# A nanobody interface on the B3 domain-containing protein At5g54067

The binder covers a patch of strands and loops on At5g54067, a B3 domain-containing protein from Brassicaceae, where lysines lie among small polar residues and a tyrosine. The binder is a nanobody, numbered sequentially along its chain. All structures and changes in binding come from a computational model, and none is measured.

Target sequence: MNYNDPLEPAMIITKVLSKSDIVGNVVLPKAEVMSVLTRMNVNDQDLLNGVEVQVDDIMEDDLYTVTLKVSGIDKPKYYFGTGWSTMKHSLDLSEGDVLKLYWSHLDNKFVVLNFQYSVLPLMIPV

Starting nanobody: QVQLVESGGGLVQAGGSLRLSCAASGFTFGALWVYWYRQAPGKEREWVAAIFTADGDTEYADSVKGRFTISRDNAKNTVYLQMNSLKPEDTAVYYCYVRDGDKYWGQGTQVTVSA

Here is the predicted structure of the unmutated complex.
Amino acid sequence: MNYNDPLEPAMIITKVLSKSDIVGNVVLPKAEVMSVLTRMNVNDQDLLNGVEVQVDDIMEDDLYTVTLKVSGIDKPKYYFGTGWSTMKHSLDLSEGDVLKLYWSHLDNKFVVLNFQYSVLPLMIPV
Amino acid sequence: QVQLVESGGGLVQAGGSLRLSCAASGFTFGALWVYWYRQAPGKEREWVAAIFTADGDTEYADSVKGRFTISRDNAKNTVYLQMNSLKPEDTAVYYCYVRDGDKYWGQGTQVTVSA
């Protein structure tokens, strides 16, 4: 991936980490996860069981494996299960830190956005 | 072996309070929706309240809003239902329920509210 290319805003997840995200599992913003899921080629049953995804910190050449999961039907919660504890400690994340992830469809992985980047303009409704 | 065990039920006068507990063993609540349901004699089981254990987000049935409070203590792997201003129509067996791949029900705890 060439990180100098503009990023699709629909493929970015941004989370300001809460105390519960650090103590336990990170809960991801529903709307942004649903936007990313349009490009991930996963089905609903896979998310209920958990989908292993790679998270790449390309600037530090570190690669993490986490499980993306969903719980609930009427009010779904999207979160990282297995692997989150290792990733958050390796990235030295604390309450109040901003976690930004970009879904690279071509590389089939998340990329940690800890570098300067450009974002494509939002679509203007006709 | 996954188990859910409810406790804290009993007999109470209308206007009184009870606190129910749902303790899990064989798995950790961690990050999932935990539900309370109840079933009165001759009626279908109905949803009461739910909590997402990771962030503490809650939902309530209209019939209990403002009177019941669901909470969790992840260190004890336990979810609670605080029931205040109890009414005779709250009389039921109360069940804890989770879906973690499979569906799991507790055995229930009886709540009886006398007039």

Initially, binder Ala31 in CDR1 rests against target Asn25 and Tyr79, while binder Trp33 lies along target Ser71, Gly72, Lys75 and Lys77. From CDR2, Phe52 meets target Lys77 and Tyr79, and Asp55, Asp57 and Glu59 form salt bridges to the Lys75 and Lys77 pair. Each trial makes replacements in the template, the best design so far, and is compared with it.

## CDR1 beside target Asn25

In trial 1, p.Gly30Phe is predicted to bind more weakly. The glycine only grazes target Asn25, whereas the new ring rests on target Gly24. Binder Trp33, however, loses its hydrogen bond to the target Ser71 backbone, which may outweigh the added contact.

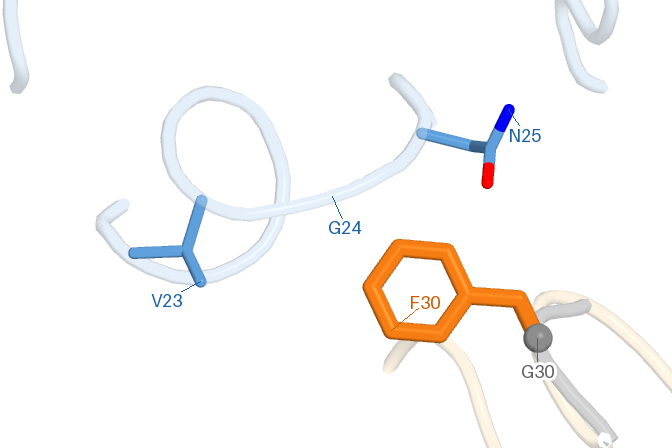
The p.Gly30Phe site near target Val23, Gly24 and Asn25, with the old side chain gray, the new one orange and target residues blue. Each close-up shows one of several predicted models, with close polar atoms joined by dashes; the discussion ignores those that don't recur across predictions.

Trial 2, p.Ala31Phe, gives a far poorer predicted binder. The alanine fits against target Asn25 and Tyr79 and hydrogen-bonds to Tyr79 through its backbone. With phenylalanine the model finds no reliable pose, suggesting too little room for a ring. The starting design remains the template.

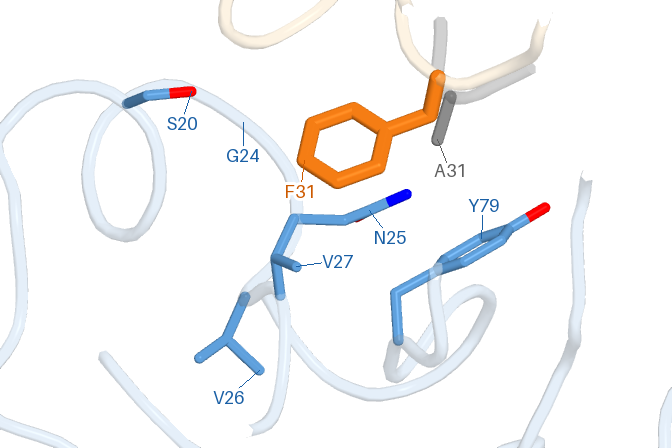
The p.Ala31Phe site with target Gly24, Asn25, Val27 and Tyr79.

## CDR2 and the target lysines

Trial 3, p.Asp57Glu, leaves predicted binding essentially unchanged and is not kept. Aspartate bridges to target Lys75 and Lys77, while the longer glutamate engages only Lys77. Preserving the negative charge may be enough here.

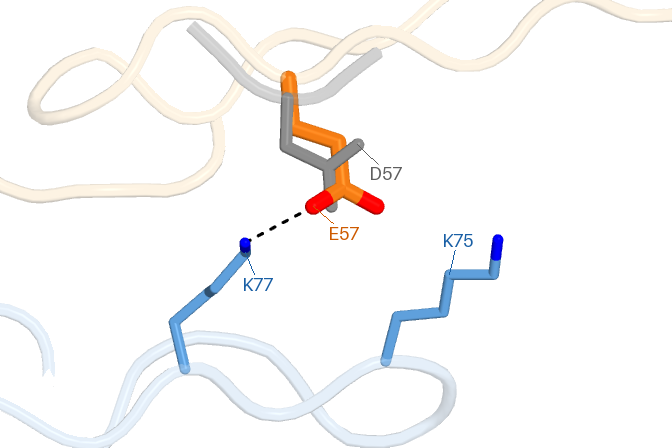
The p.Asp57Glu site with target Lys75 and Lys77.

In trial 4, p.Thr53Ser outperforms the template in silico and is carried forward. Neither residue makes lasting contact with the target, but Gly101 in CDR3 gains a main-chain hydrogen bond to the backbone of target Leu48. Removing a methyl group may let the loops settle differently, although the contacts do not show how.

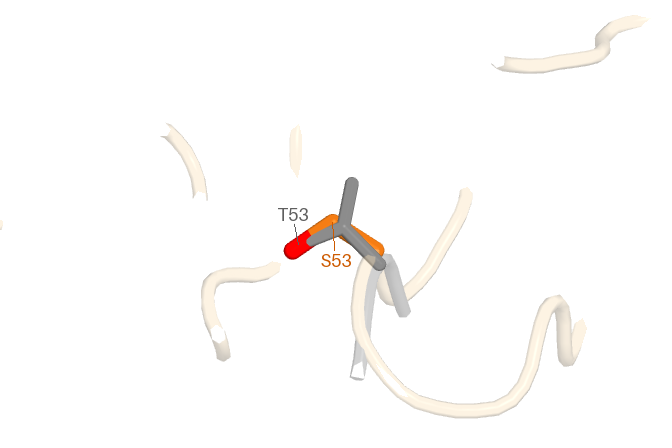
The p.Thr53Ser site, with no target residue close enough to be drawn.

## Across the binding loops

Trial 5 combines p.Leu32Met + p.Asp57Gly + p.Gly101Arg and is predicted to bind far more weakly. In the template, Leu32 brushes target Ser71 and Tyr79, Asp57 pairs with Lys75 and Lys77, and Gly101 bonds to the Leu48 backbone. The variant cannot be placed reliably. Lost negative charge or crowding near Leu48 could be responsible, but the effects are inseparable.

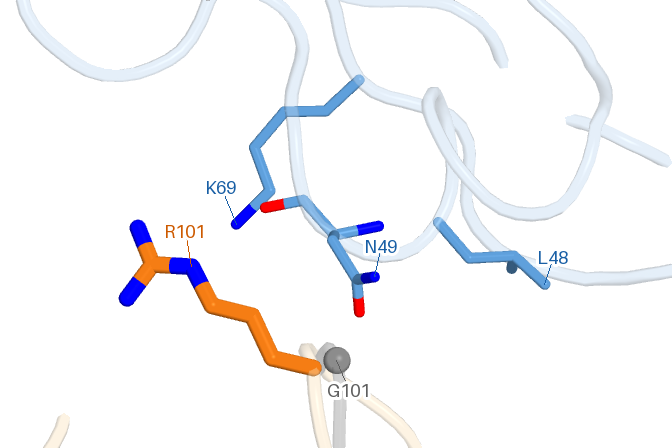
The p.Gly101Arg site near target Leu48, Asn49 and Lys69, with the variant laid onto the template's pose.

In trial 6, p.Leu32Asn + p.Ala54Tyr + p.Asp55Glu underperforms heavily in silico. Leu32 and Ala54 touch the target only lightly, the latter at Ser20 and Val27, and Asp55 bridges to target Lys77. No dependable complex emerges. Since position 55 keeps its charge, a bulky tyrosine or the loss of hydrophobic leucine seems the likelier cause.

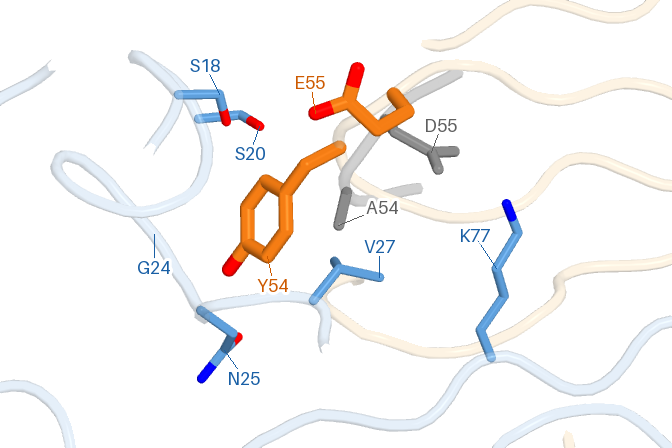
The p.Ala54Tyr and p.Asp55Glu sites near target Ser20, Val27 and Lys77, with the variant laid onto the template's pose.

Trial 7, p.Asp57Ser, is a much poorer predicted binder. Neutral serine cannot reproduce the salt bridges to target Lys75 and Lys77, and the pose becomes uncertain. Given the tolerance of glutamate in trial 3, position 57 appears to need an acid.

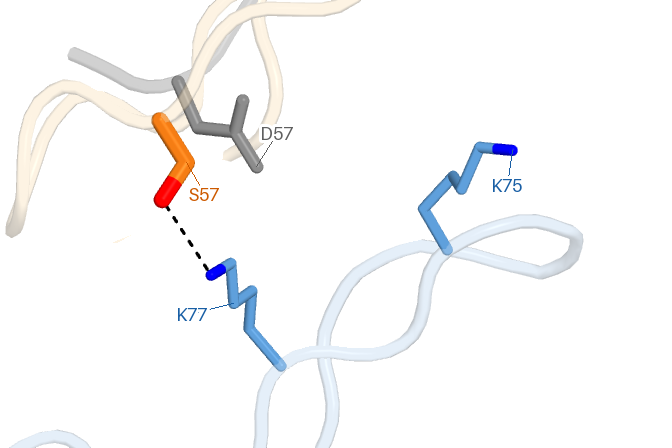
The p.Asp57Ser site with target Lys75 and Lys77.

In trial 8, p.Gly30Phe + p.Asp55Glu + p.Asp57Glu is predicted to bind more tightly and becomes the template. Phe30 now lies against target Ser20 as well as Gly24. Both glutamates retain salt bridges to target Lys77, although position 57 gives up Lys75, and binder Trp33 again loses its bond to the Ser71 backbone. Alone, and before Ser53 was present, Phe30 was unfavorable and Glu57 neutral, so the gain cannot be assigned to any one replacement.

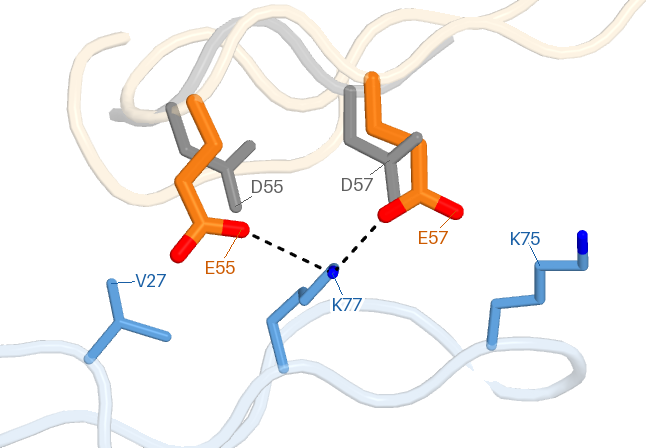
The p.Asp55Glu and p.Asp57Glu sites with target Val27, Lys75 and Lys77.

Trial 9, p.Ala31Leu + p.Leu32Phe + p.Phe52Ile, underperforms by a wide margin in silico, with no trustworthy pose. It enlarges the residues beside target Asn25, Ser71 and Tyr79 and removes a ring that rests on target Val27 and Lys77. Crowding at position 31 would agree with trial 2, but any of these replacements may contribute.

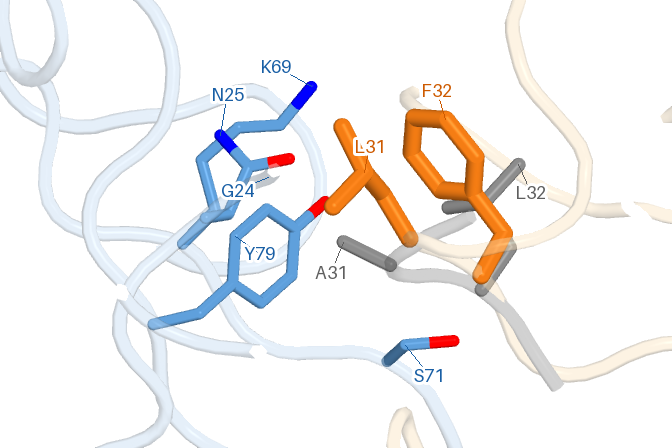
The p.Ala31Leu and p.Leu32Phe sites near target Asn25, Ser71 and Tyr79, with the variant laid onto the template's pose.

In trial 10, p.Phe30Asn + p.Glu57Asp + p.Arg99Tyr is predicted to bind much more weakly. The template's Phe30 covers target Ser20 and Gly24, Glu57 pairs with Lys77, and Arg99 leans on Leu48. The variant has no settled placement. Aspartate served at position 57 in earlier templates, which casts more suspicion on the other replacements.

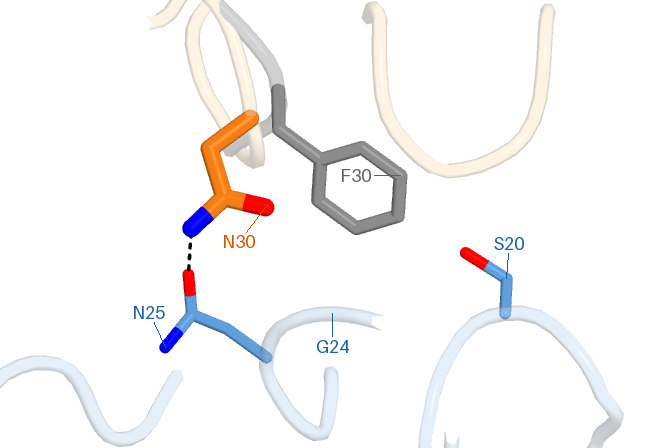
The p.Phe30Asn site with target Ser20, Gly24 and Asn25.

Trial 11, p.Ala31Gly, also yields a far poorer predicted binder with an uncertain pose. Glycine removes the methyl group that meets target Asn25 and Tyr79 and makes the backbone more flexible. Together with the larger residues tried here, this suggests a space closely matched to alanine.

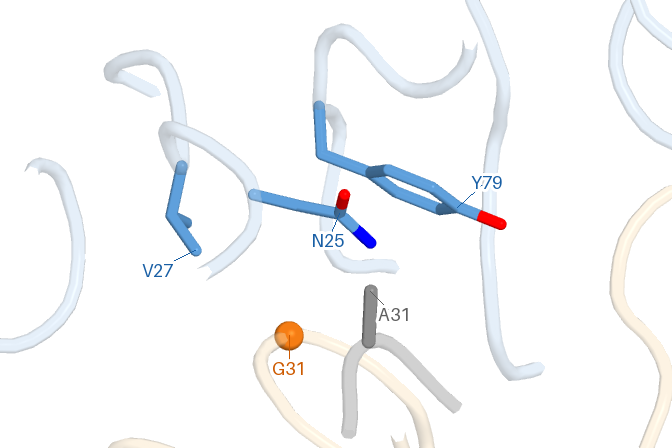
The p.Ala31Gly site with target Asn25, Val27 and Tyr79.

## CDR3 at target Leu48, and the other loops

Trial 12, p.Arg99Gln, is a better predicted binder and becomes the template. Both side chains rest against target Leu48, so their contacts do not explain the gain. Shedding a positive charge may help against this lysine-bearing surface.

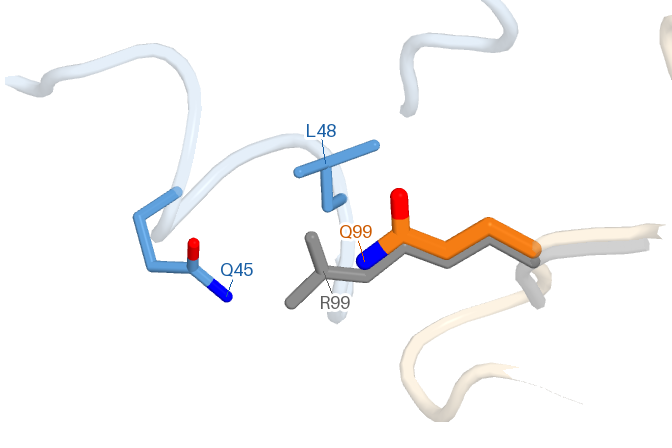
The p.Arg99Gln site with target Gln45 and Leu48.

Trial 13 repeats p.Ala31Phe on the new template and again underperforms severely in silico. Alanine's fit against target Asn25 and Tyr79 gives way to an unreliable pose. The intervening replacements apparently make no room for a ring.

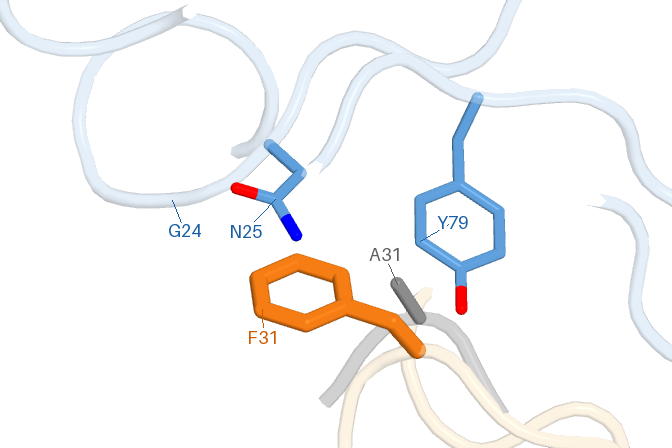
The p.Ala31Phe site with target Gly24, Asn25 and Tyr79.

In trial 14, p.Tyr35Arg + p.Glu59Ser + p.Gly101Arg is predicted to bind far more weakly. In the template, Tyr35 skims target Gly72 and Ile73, Glu59 bridges to Lys75, and Gly101 bonds to the Leu48 backbone. The model cannot position the variant with confidence. Adding arginines while removing an acid plausibly repels the target lysines, though no replacement is isolated.

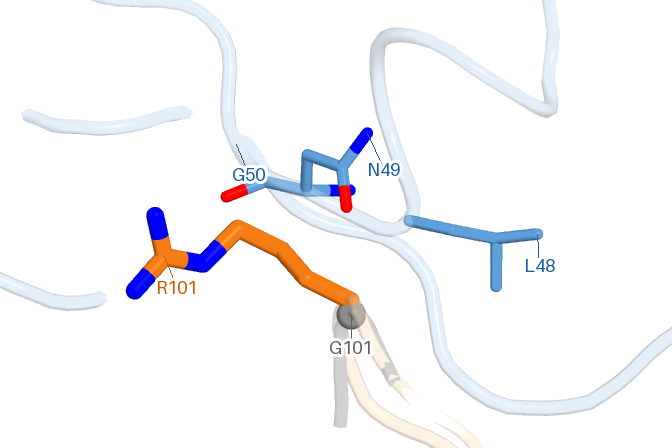
The p.Gly101Arg site near target Leu48, Asn49 and Gly50, with the variant laid onto the template's pose.

Trial 15, p.Gln99Ile, is a much poorer predicted binder. Isoleucine fails to maintain glutamine's contact with target Leu48, although binder Phe30 gains contact with target Asn25. A side chain branched near the backbone may reach Leu48 less easily than flexible glutamine or arginine.

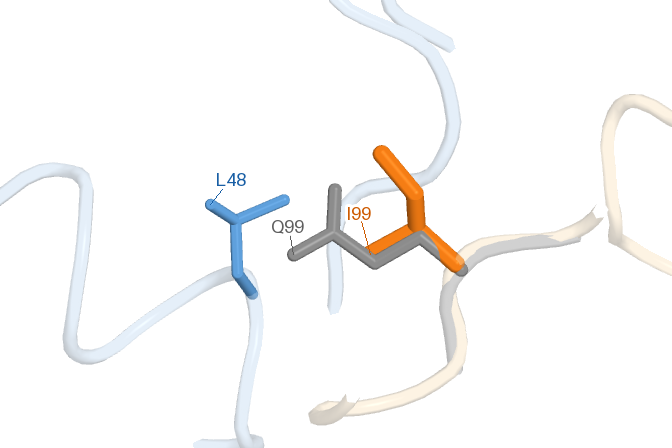
The p.Gln99Ile site with target Leu48.

In trial 16, p.Phe52Trp underperforms greatly in silico. Phenylalanine sits against target Val27 and Lys77, whereas tryptophan leaves the pose unresolved. The larger ring system probably overfills this space.

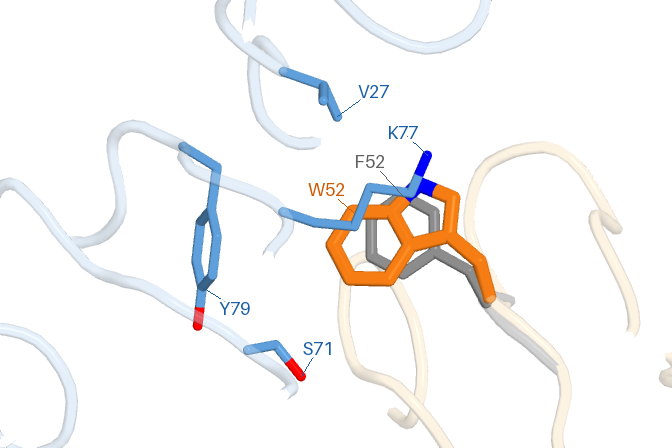
The p.Phe52Trp site near target Val27, Ser71, Lys77 and Tyr79, with the variant laid onto the template's pose.

## The whole interface

The best design is the template from trial 12, carrying p.Gly30Phe + p.Thr53Ser + p.Asp55Glu + p.Asp57Glu + p.Arg99Gln. It is predicted to bind far more tightly than the starting design, and its interface is modelled with confidence.

Final nanobody: QVQLVESGGGLVQAGGSLRLSCAASGFTFFALWVYWYRQAPGKEREWVAAIFSAEGETEYADSVKGRFTISRDNAKNTVYLQMNSLKPEDTAVYYCYVQDGDKYWGQGTQVTVSA

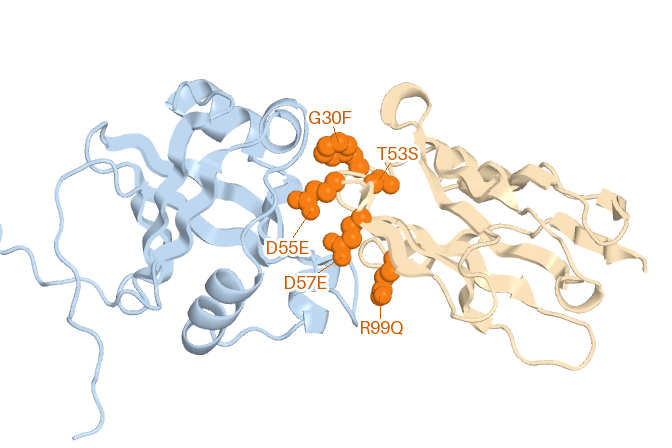
The final complex, with the target pale blue, the binder pale orange and side chains that differ from the start as orange spheres.

The predictions favor acids facing the target lysines. In the final model, binder Glu55 pairs with Lys77, Glu57 with both Lys75 and Lys77, Glu59 with Lys75, and Asp100 with Lys69. They also favor closely fitted side chains: alanine at position 31 against target Asn25 and Tyr79, and phenylalanine at 52 against Val27 and Lys77. Binder Trp33, never varied, spans target Ser71 to Lys77, and the backbones of binder Ala54 and Gly101 hydrogen-bond to target Ser20 and Leu48.

At the margins, the model prefers serine to threonine at position 53 and a flexible, neutral glutamine at 99, beside target Leu48. Phe30 covers target Ser20 and Gly24 but is supported only in combination. The predictions argue against resizing Ala31, enlarging Phe52, neutralizing position 57 and placing isoleucine at 99. Added arginines also fare poorly, although they were tried only alongside other replacements.